Target, a DUF2914 domain-containing protein from Gammaproteobacteria: MKISLSRFILFTTMAWCLVNTPAHAQDGIWDRDHIARGILTSGIEDREPVDDLGTETVHPGNAEWRVYFFTQVLQQNDMEIAHLWFHGGELVAEVALPIGSENWRTYSSKVIRPQDSGDWRVLVVNSEQEMLLEYNFYVAGSE

Starting antibody Fv (heavy chain H: and light chain L:, each numbered sequentially; unprefixed residues are the target's): VH: EVQLLESGGDLIQPGGSLRLSCAASGVTISDYHMSWVRQAPGKGLEWVSIIRKNGKTYYADSVKGRFTISRDNSKNTLYLQMHSLRAEDTAVYYCARVRWLGGMDVWGKGTTVTVSS VL: DIVMTQSPSFLSASVGDRVTITCRASQGINKALAWYQQKPGKAPKLLIQAADSLYSGVPSRFSGSGSGTEFTLTISSLQPEDFATYYCQQFSGNTLTFGQGTKVEIK

In silico complex, binder last:
Amino acid sequence: MKISLSRFILFTTMAWCLVNTPAHAQDGIWDRDHIARGILTSGIEDREPVDDLGTETVHPGNAEWRVYFFTQVLQQNDMEIAHLWFHGGELVAEVALPIGSENWRTYSSKVIRPQDSGDWRVLVVNSEQEMLLEYNFYVAGSE
Amino acid sequence: EVQLLESGGDLIQPGGSLRLSCAASGVTISDYHMSWVRQAPGKGLEWVSIIRKNGKTYYADSVKGRFTISRDNSKNTLYLQMHSLRAEDTAVYYCARVRWLGGMDVWGKGTTVTVSS
Amino acid sequence: DIVMTQSPSFLSASVGDRVTITCRASQGINKALAWYQQKPGKAPKLLIQAADSLYSGVPSRFSGSGSGTEFTLTISSLQPEDFATYYCQQFSGNTLTFGQGTKVEIK
């Protein structure tokens, strides 16, 4: 008995299919000379983000959920920046953040309720009205 | 409720001077950039000047050297000092609050300046 | 100065029509653009910020798009109250120049 019908079932279904583009790749303005990092995170410890939620995340469910937007800001000393939070295209929070040095870490936060799923955006602008970062992200409703 | 109210518009001869005022309520104007915008009769909107939160000022070329924007934080009032007025300065003058994104989200009702002989 | 050019200058349309107005900047301004509505005898009202962000309280039939040098305001289903003049305004750099305006007439 020969069971040597070789498995030609191939690696051609390969890793190429597994190299997916993110569903919501970062696609907005990012002034890399002035914003070294922009990170959506579930928390801040020791002035650093604890994780990177990326541009697509899932609401954890029944509780109100606080998310943070962390920015590492370069060469904007003696200015302020603002984090402008949008949900569904509507401005829902405006957080002015002082900049204390040439390399400054700062963040804002927003409570996202279970009913606040959908499209979100954080715009980062300075007090000279220069747009430094546009960070689009999607919050999927919980199961 | 944020409100802006312009005053000081008048009829004046060419070469004259006026000072416009914009009294604000429901907002502290030193927390925002503030702007003057004008509109000649039957014409479009023309930006005139901005004073930023940090006090820096900028002007349209058409008024540079003749107009001065300022504010008095103790009176919560924005000013536009106008000198060497010309017929082409005839317009309704609005003051407006400027948001972080450059949008002017609160406008006054305007005050009318007429420059004619 | 950054020159803003609107097209068309005048537009006549029926209730229910989809209306588009374009604004072209003389140099790149990223998304540093706002749209305004002005009715006769009234101060302008802000409609759109940052090219595509709807201002609070503005009906969802209004939308904006574009980046760089070319921008569009769209009214998806024109209503009788949308009779007005529409302006774009850039806020790149130190100036806040306006387009010349687009008057929308409704029969």

All structures, and all verdicts on whether binding rose, fell or held, came from computation rather than measurement.

## Variant 1

The starting design, the first template, received H:H33→W and L:F91→L. The CDR-H1 histidine had hydrogen-bonded to the S127 backbone and touched Q129, while the CDR-L3 phenylalanine lay against M131.

Predicted affinity fell. The tryptophan covered S127, E128 and Q129 without that bond, and the leucine only grazed Q129. H:R52 and H:R99 also lost hydrogen bonds to this loop, which may have outweighed the added packing.

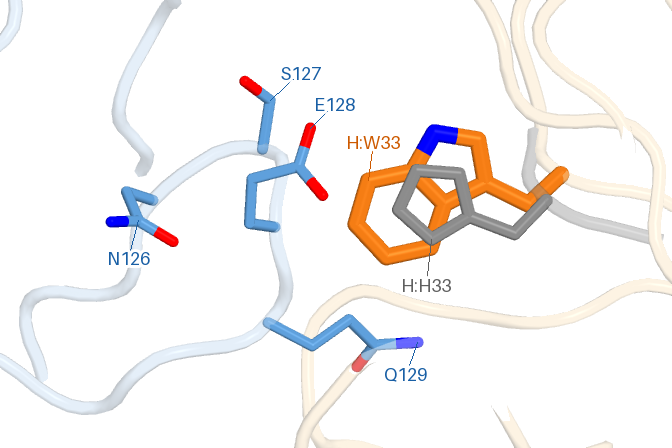
H:H33→W beside N126, S127, E128 and Q129, with the old side chain gray, the new one orange and target residues blue. Dashes in these pictures mark polar contacts in a single prediction; the text counts only contacts that most of the models share.

## Variant 2

H:H33→W, at the S127 and Q129 contact, was combined with H:G103→P and H:M104→L, two CDR-H3 positions without steady target contacts.

The modelled interaction got stronger, and this became the template. H:W33 rested on S127 and Q129. H:R52 again lost hydrogen bonds, but H:L101 gained a backbone bond to Q129 and, as in variant 1, reached V125 and M131. Proline restricts backbone motion and may have steadied CDR-H3, though no replacement was tested alone.

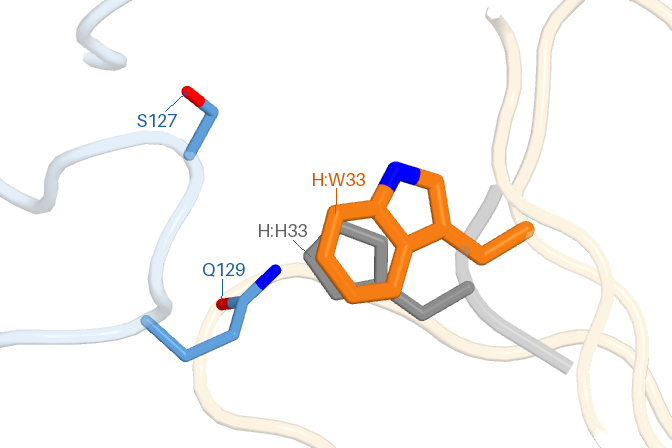
H:H33→W with S127 and Q129.

## Variant 3

L:N94→G and L:T95→I altered CDR-L3, where the asparagine had brushed E128 and the threonine had no lasting contact.

Predicted affinity was essentially unchanged, and the template stayed. Neither new residue engaged the target, so little appeared to be at stake.

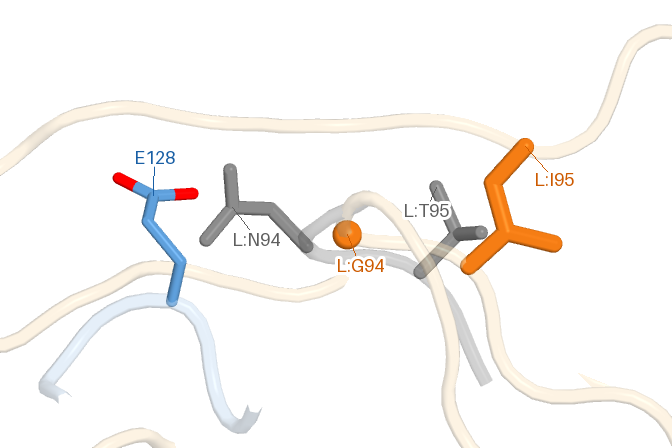
L:N94→G and L:T95→I near E128.

## Variant 4

H:R99→S and H:L101→Y came with L:S56→A. The arginine had formed a salt bridge with E94, the leucine had packed against V125 and M131, and the serine had skimmed E90.

The variant ranked far lower and could not be placed reliably on the target. Serine cannot supply the charge, and tyrosine may have been too bulky and polar for the leucine's site.

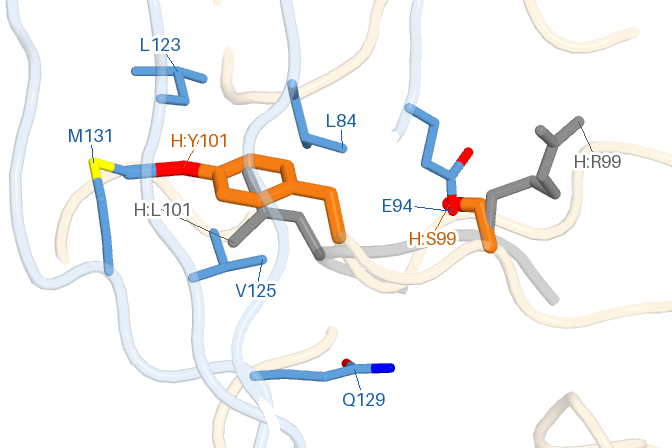
H:L101→Y and H:R99→S with L84, E94, L123, V125, Q129 and M131.

## Variant 5

H:L101→F, at the V125 and M131 contact, joined L:A50→M and L:F91→Y. The alanine had lightly touched F86 and L123, and the template's L:F91 lay against Q129.

Predicted affinity dropped sharply, leaving no dependable structure. All three side chains grew, so crowding was a plausible cause.

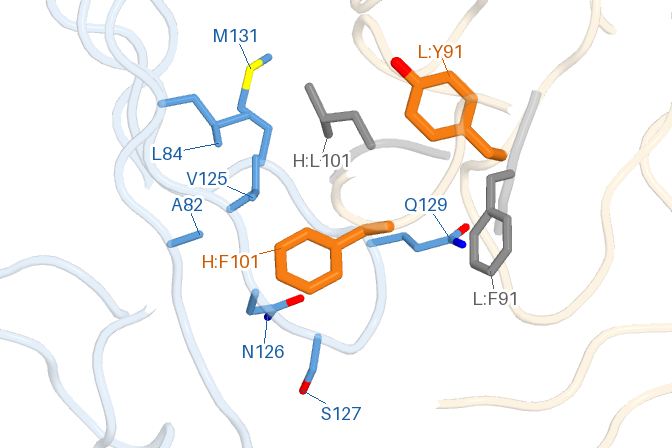
H:L101→F and L:F91→Y with A82, L84, V125, S127, Q129 and M131.

## Variant 6

H:R52→E and L:K31→D reversed charges that had paired with E128 and E134. Alongside came L:A50→M, near F86 and L123, and L:S53→R, whose serine had touched F86 and hydrogen-bonded to R121.

The set was predicted to diminish binding greatly, and the binding mode became uncertain. Repulsion was a likely contributor, since the earlier geometry would put acids beside glutamates and an arginine beside R121.

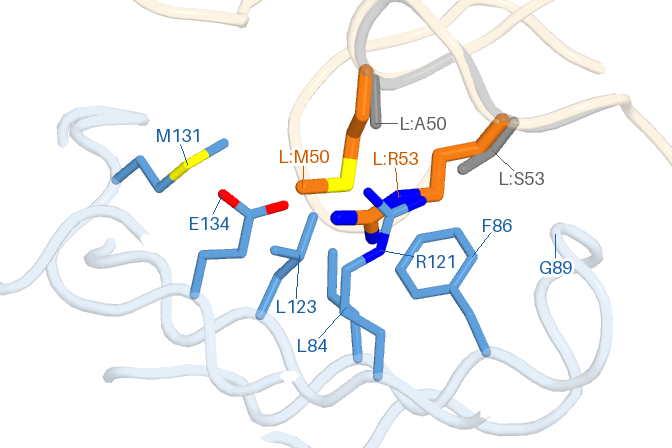
L:S53→R and L:A50→M, overlaid on the template's pose, near F86, R121, L123 and E134.

## Variant 7

The replacements were H:R99→K, L:D52→E and L:S53→Y. The arginine had paired with E94, the aspartate with R121, and the serine had contacted F86 and R121.

The modelled interaction became much weaker. Both salt bridges survived, and the tyrosine packed against F86, R121 and L123 and hydrogen-bonded to R121 and E134. However, L:E52 sat near the like-charged E134, L:N30 left I29, and L:K31 stopped packing on M131 and E134. The larger CDR-L2 residues may have displaced CDR-L1.

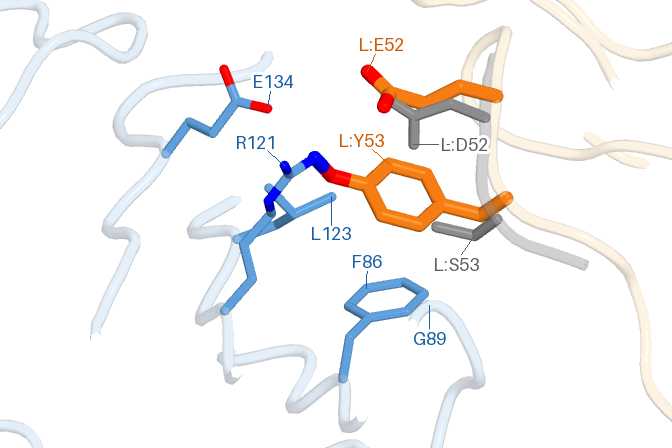
L:S53→Y and L:D52→E with F86, G89, R121, L123 and E134.

## Variant 8

H:R52→N, H:R99→K and L:K31→R changed the salt-bridge partners of E128, E94 and E134, respectively.

The variant ranked level with the template and was not adopted. H:K99 and L:R31 kept their bridges, while H:N52 lost touch with the target. The E128 bridge thus seemed dispensable here, and H:R99→K looked an unlikely cause of variant 7's decline.

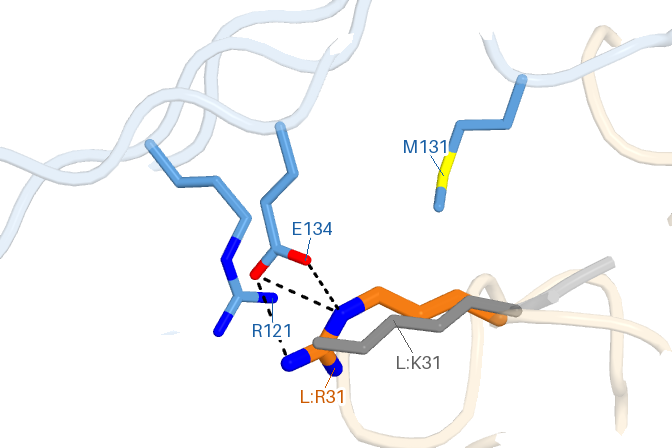
L:K31→R with R121, M131 and E134.

## Variant 9

H:R52→K, opposite E128, accompanied H:L101→R, against V125 and M131, and L:S56→V, at the edge of E90.

Predicted affinity fell steeply, and no trustworthy complex emerged. The likeliest problem was burying arginine's charge among the hydrophobic side chains that had surrounded the leucine.

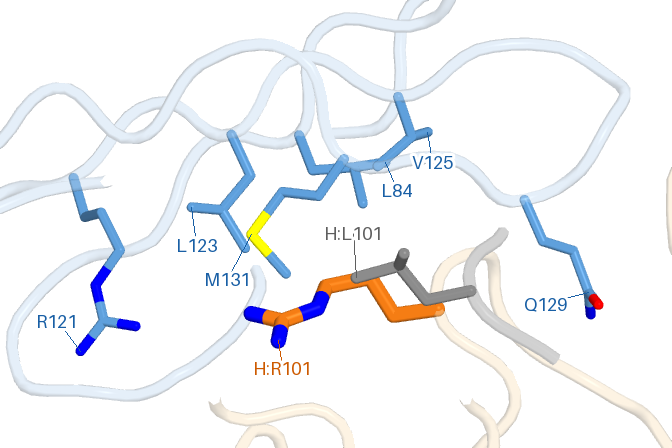
H:L101→R with L84, R121, L123, V125, Q129 and M131.

## Variant 10

H:R99→M replaced the partner of E94, H:L101→M the leucine on V125 and M131, and L:S53→G the serine contacting F86 and R121.

This combination ranked far lower, with its placement unresolved. Methionine preserved hydrophobicity at H:101, but a charge and a hydroxyl vanished elsewhere, so the cause could not be singled out.

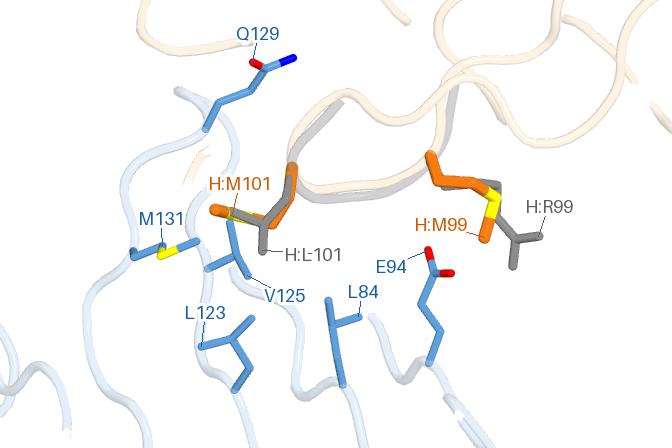
H:L101→M and H:R99→M with L84, E94, L123, V125, Q129 and M131.

## Variant 11

H:Y58→H in CDR-H2 and L:T95→I changed residues that had no persistent target contact.

The modelled interaction held steady, and the template was retained. Both new side chains also stayed clear of the target, which probably explained the indifference.

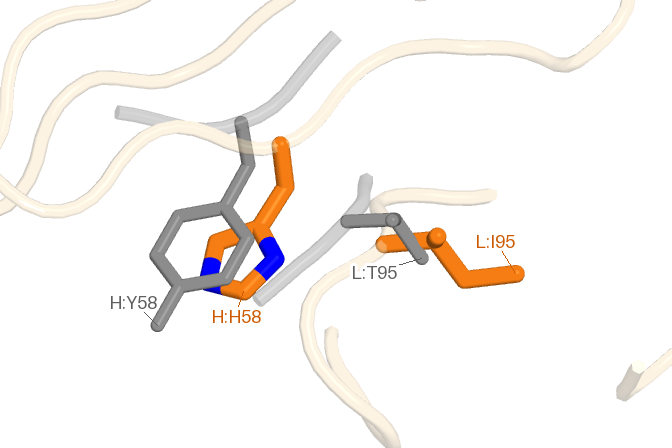
H:Y58→H and L:T95→I, with no target residue close enough to draw.

## Variant 12

L:F91→L, at the Q129 contact, was paired with L:T95→I, away from the target.

Predicted affinity rose, making this the new template. The leucine still touched Q129 and H:W33 stopped packing on S127, so contacts did not explain the gain. L:T95→I had appeared in two neutral variants, pointing to the leucine. Its presence in variant 1 suggested that any benefit depended on context, perhaps the altered CDR-H3.

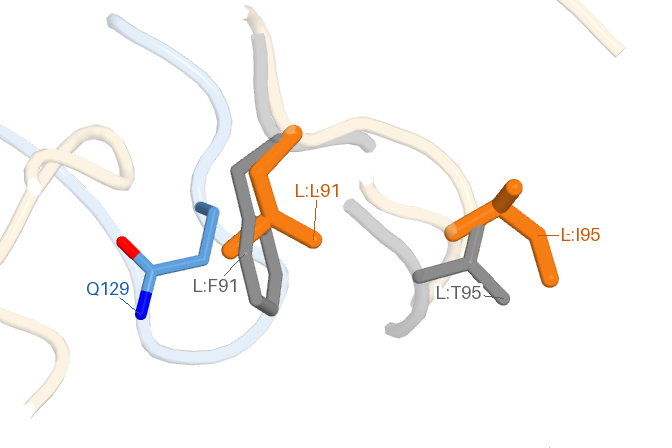
L:F91→L and L:T95→I near Q129.

## Variant 13

H:W33→H, at Q129, came with H:W100→F and H:L101→F. H:W100 had spanned I81, A82, L84, E94, V125, N126 and S127, next to the leucine's site on V125 and M131.

These replacements were predicted to diminish binding severely. H:F100 kept much of the footprint, but H:F101 lost M131 and the Q129 backbone bond, H:H33 hardly reached the target, and the E128 salt bridge disappeared. The grip on the S127 to M131 stretch seemed to have loosened.

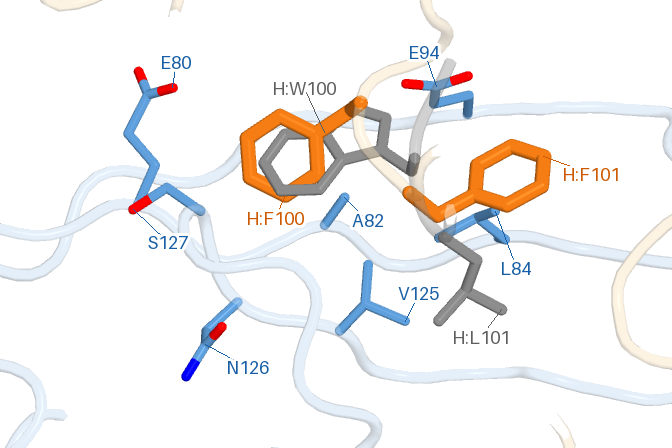
H:W100→F and H:L101→F with E80, A82, L84, E94, V125 and S127.

## Variant 14

H:R52→H and H:R99→T removed two arginines. The first had bonded to the S127 backbone and paired with E128, and the second had paired with E94.

The modelled interaction got weaker. Both salt bridges went, and H:L101 lost V125, M131 and its Q129 bond, despite new hydrogen bonds from H:W33, H:T99 and H:W100. Given variant 8, losing the positive charge at H:99 was the likelier cause.

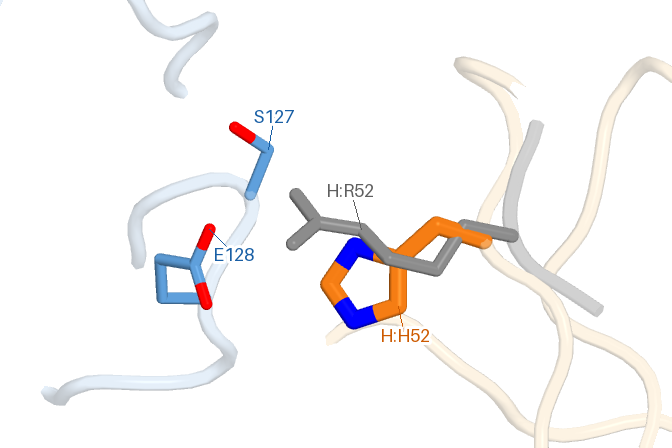
H:R52→H with S127 and E128.

## Variant 15

H:R52→K, at S127 and E128, joined L:K31→Y, L:D52→N and L:L91→G. L:K31 had touched M131 and paired with E134 while lying near the like-charged R121. The aspartate had paired with R121, and the leucine had touched Q129.

The variant ranked higher and became the template. H:K52 kept the arginine's bonds, L:Y31 packed against I29, M131 and E134 and hydrogen-bonded to E134, and L:N52 hydrogen-bonded to R121. L:G91 barely reached Q129, while H:L101 gained L84. Neutral polar groups may have suited a patch bearing both charges, though credit could not be divided.

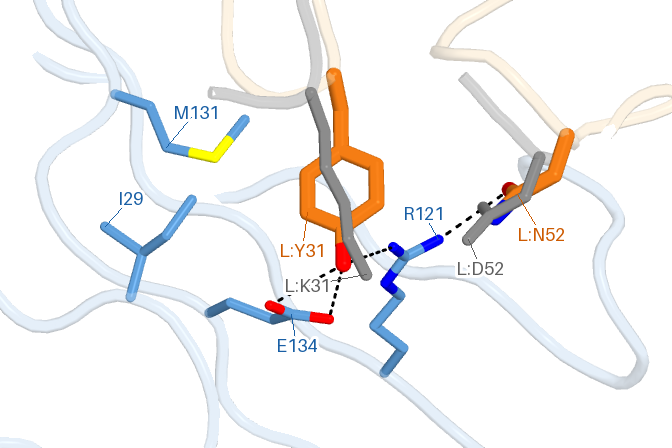
L:K31→Y and L:D52→N with I29, R121, M131 and E134.

## Variant 16

H:L101→F changed the leucine on L84, V125 and M131. With it came H:G102→V, L:L54→F and L:G93→N, whose original residues had only brushed Q129, G89/E90 and E128/Q129, respectively.

Predicted affinity fell heavily. H:V102 and L:F54 added contacts, but H:F101 lost L84, L:A50 left F86, L:N30 left M131, and H:K52 lost its S127 bond. The extra bulk may have prevented close seating.

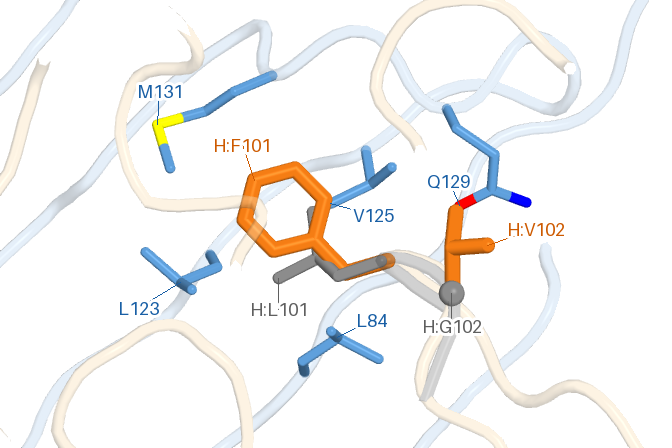
H:L101→F and H:G102→V with L84, L123, V125, Q129 and M131.

## Variant 17

H:L101→I, on L84, V125 and M131, was combined with L:Y31→R and L:N52→K, at the hydrogen bonds to E134 and R121, and L:S53→G. That serine had touched F86 and bonded to the backbone of target G89 and L91.

The variant ranked much lower. The isoleucine lost L84 and M131, and the glycine lost the serine's bonds. L:R31 paired with E134, but both it and L:K52 lay near R121. Repulsion and poorer packing probably combined.

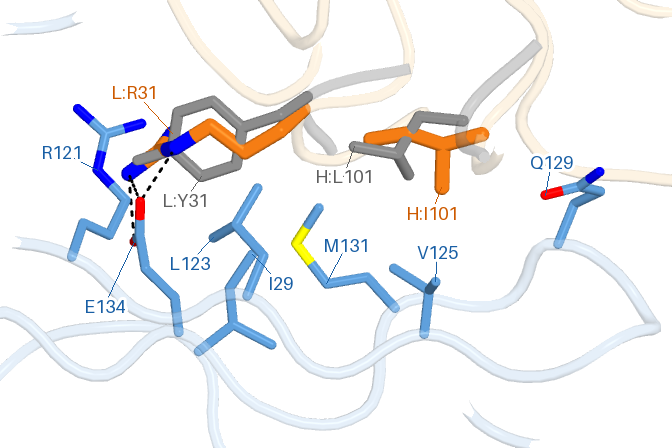
L:Y31→R and H:L101→I with I29, R121, V125, Q129, M131 and E134.

## Final design

Variant 15 was the best overall, with a confidently modelled interface and predicted affinity far above the start. It carried H:H33→W, H:R52→K, H:G103→P, H:M104→L, L:K31→Y, L:D52→N, L:F91→G and L:T95→I.

Final sequence: VH: EVQLLESGGDLIQPGGSLRLSCAASGVTISDYWMSWVRQAPGKGLEWVSIIKKNGKTYYADSVKGRFTISRDNSKNTLYLQMHSLRAEDTAVYYCARVRWLGPLDVWGKGTTVTVSS VL: DIVMTQSPSFLSASVGDRVTITCRASQGINYALAWYQQKPGKAPKLLIQAANSLYSGVPSRFSGSGSGTEFTLTISSLQPEDFATYYCQQGSGNILTFGQGTKVEIK

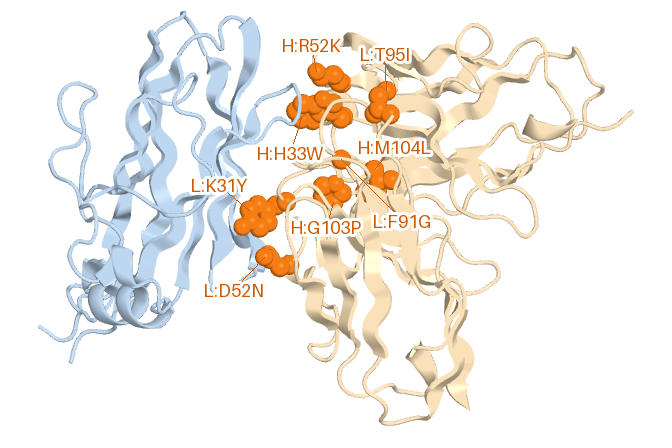
The final complex, with the target pale blue, the binder pale orange and side chains differing from the start as orange spheres.

## What the predictions favored

The predictions favored a hydrophobic CDR-H3 core, with H:W100 across I81, A82, L84 and V125, and H:L101 on L84, V125 and M131. Every variant replacing that leucine ranked far lower, although each carried other replacements too.

Around this core, positive side chains at H:99, H:53 and, less critically, H:52 met E94, E80 and E128, while H:W33 rested on S127. The light chain did best with an aromatic hydrogen-bond donor at L:31, a neutral polar residue at L:52, small L:A50 and L:S53 against F86, and a residue smaller than phenylalanine at L:91.

The predictions argued against acids facing the target's glutamates, accumulated positive charge near R121, and replacing L:S53. Added bulk that gained local contacts while disturbing neighboring loops also fared poorly.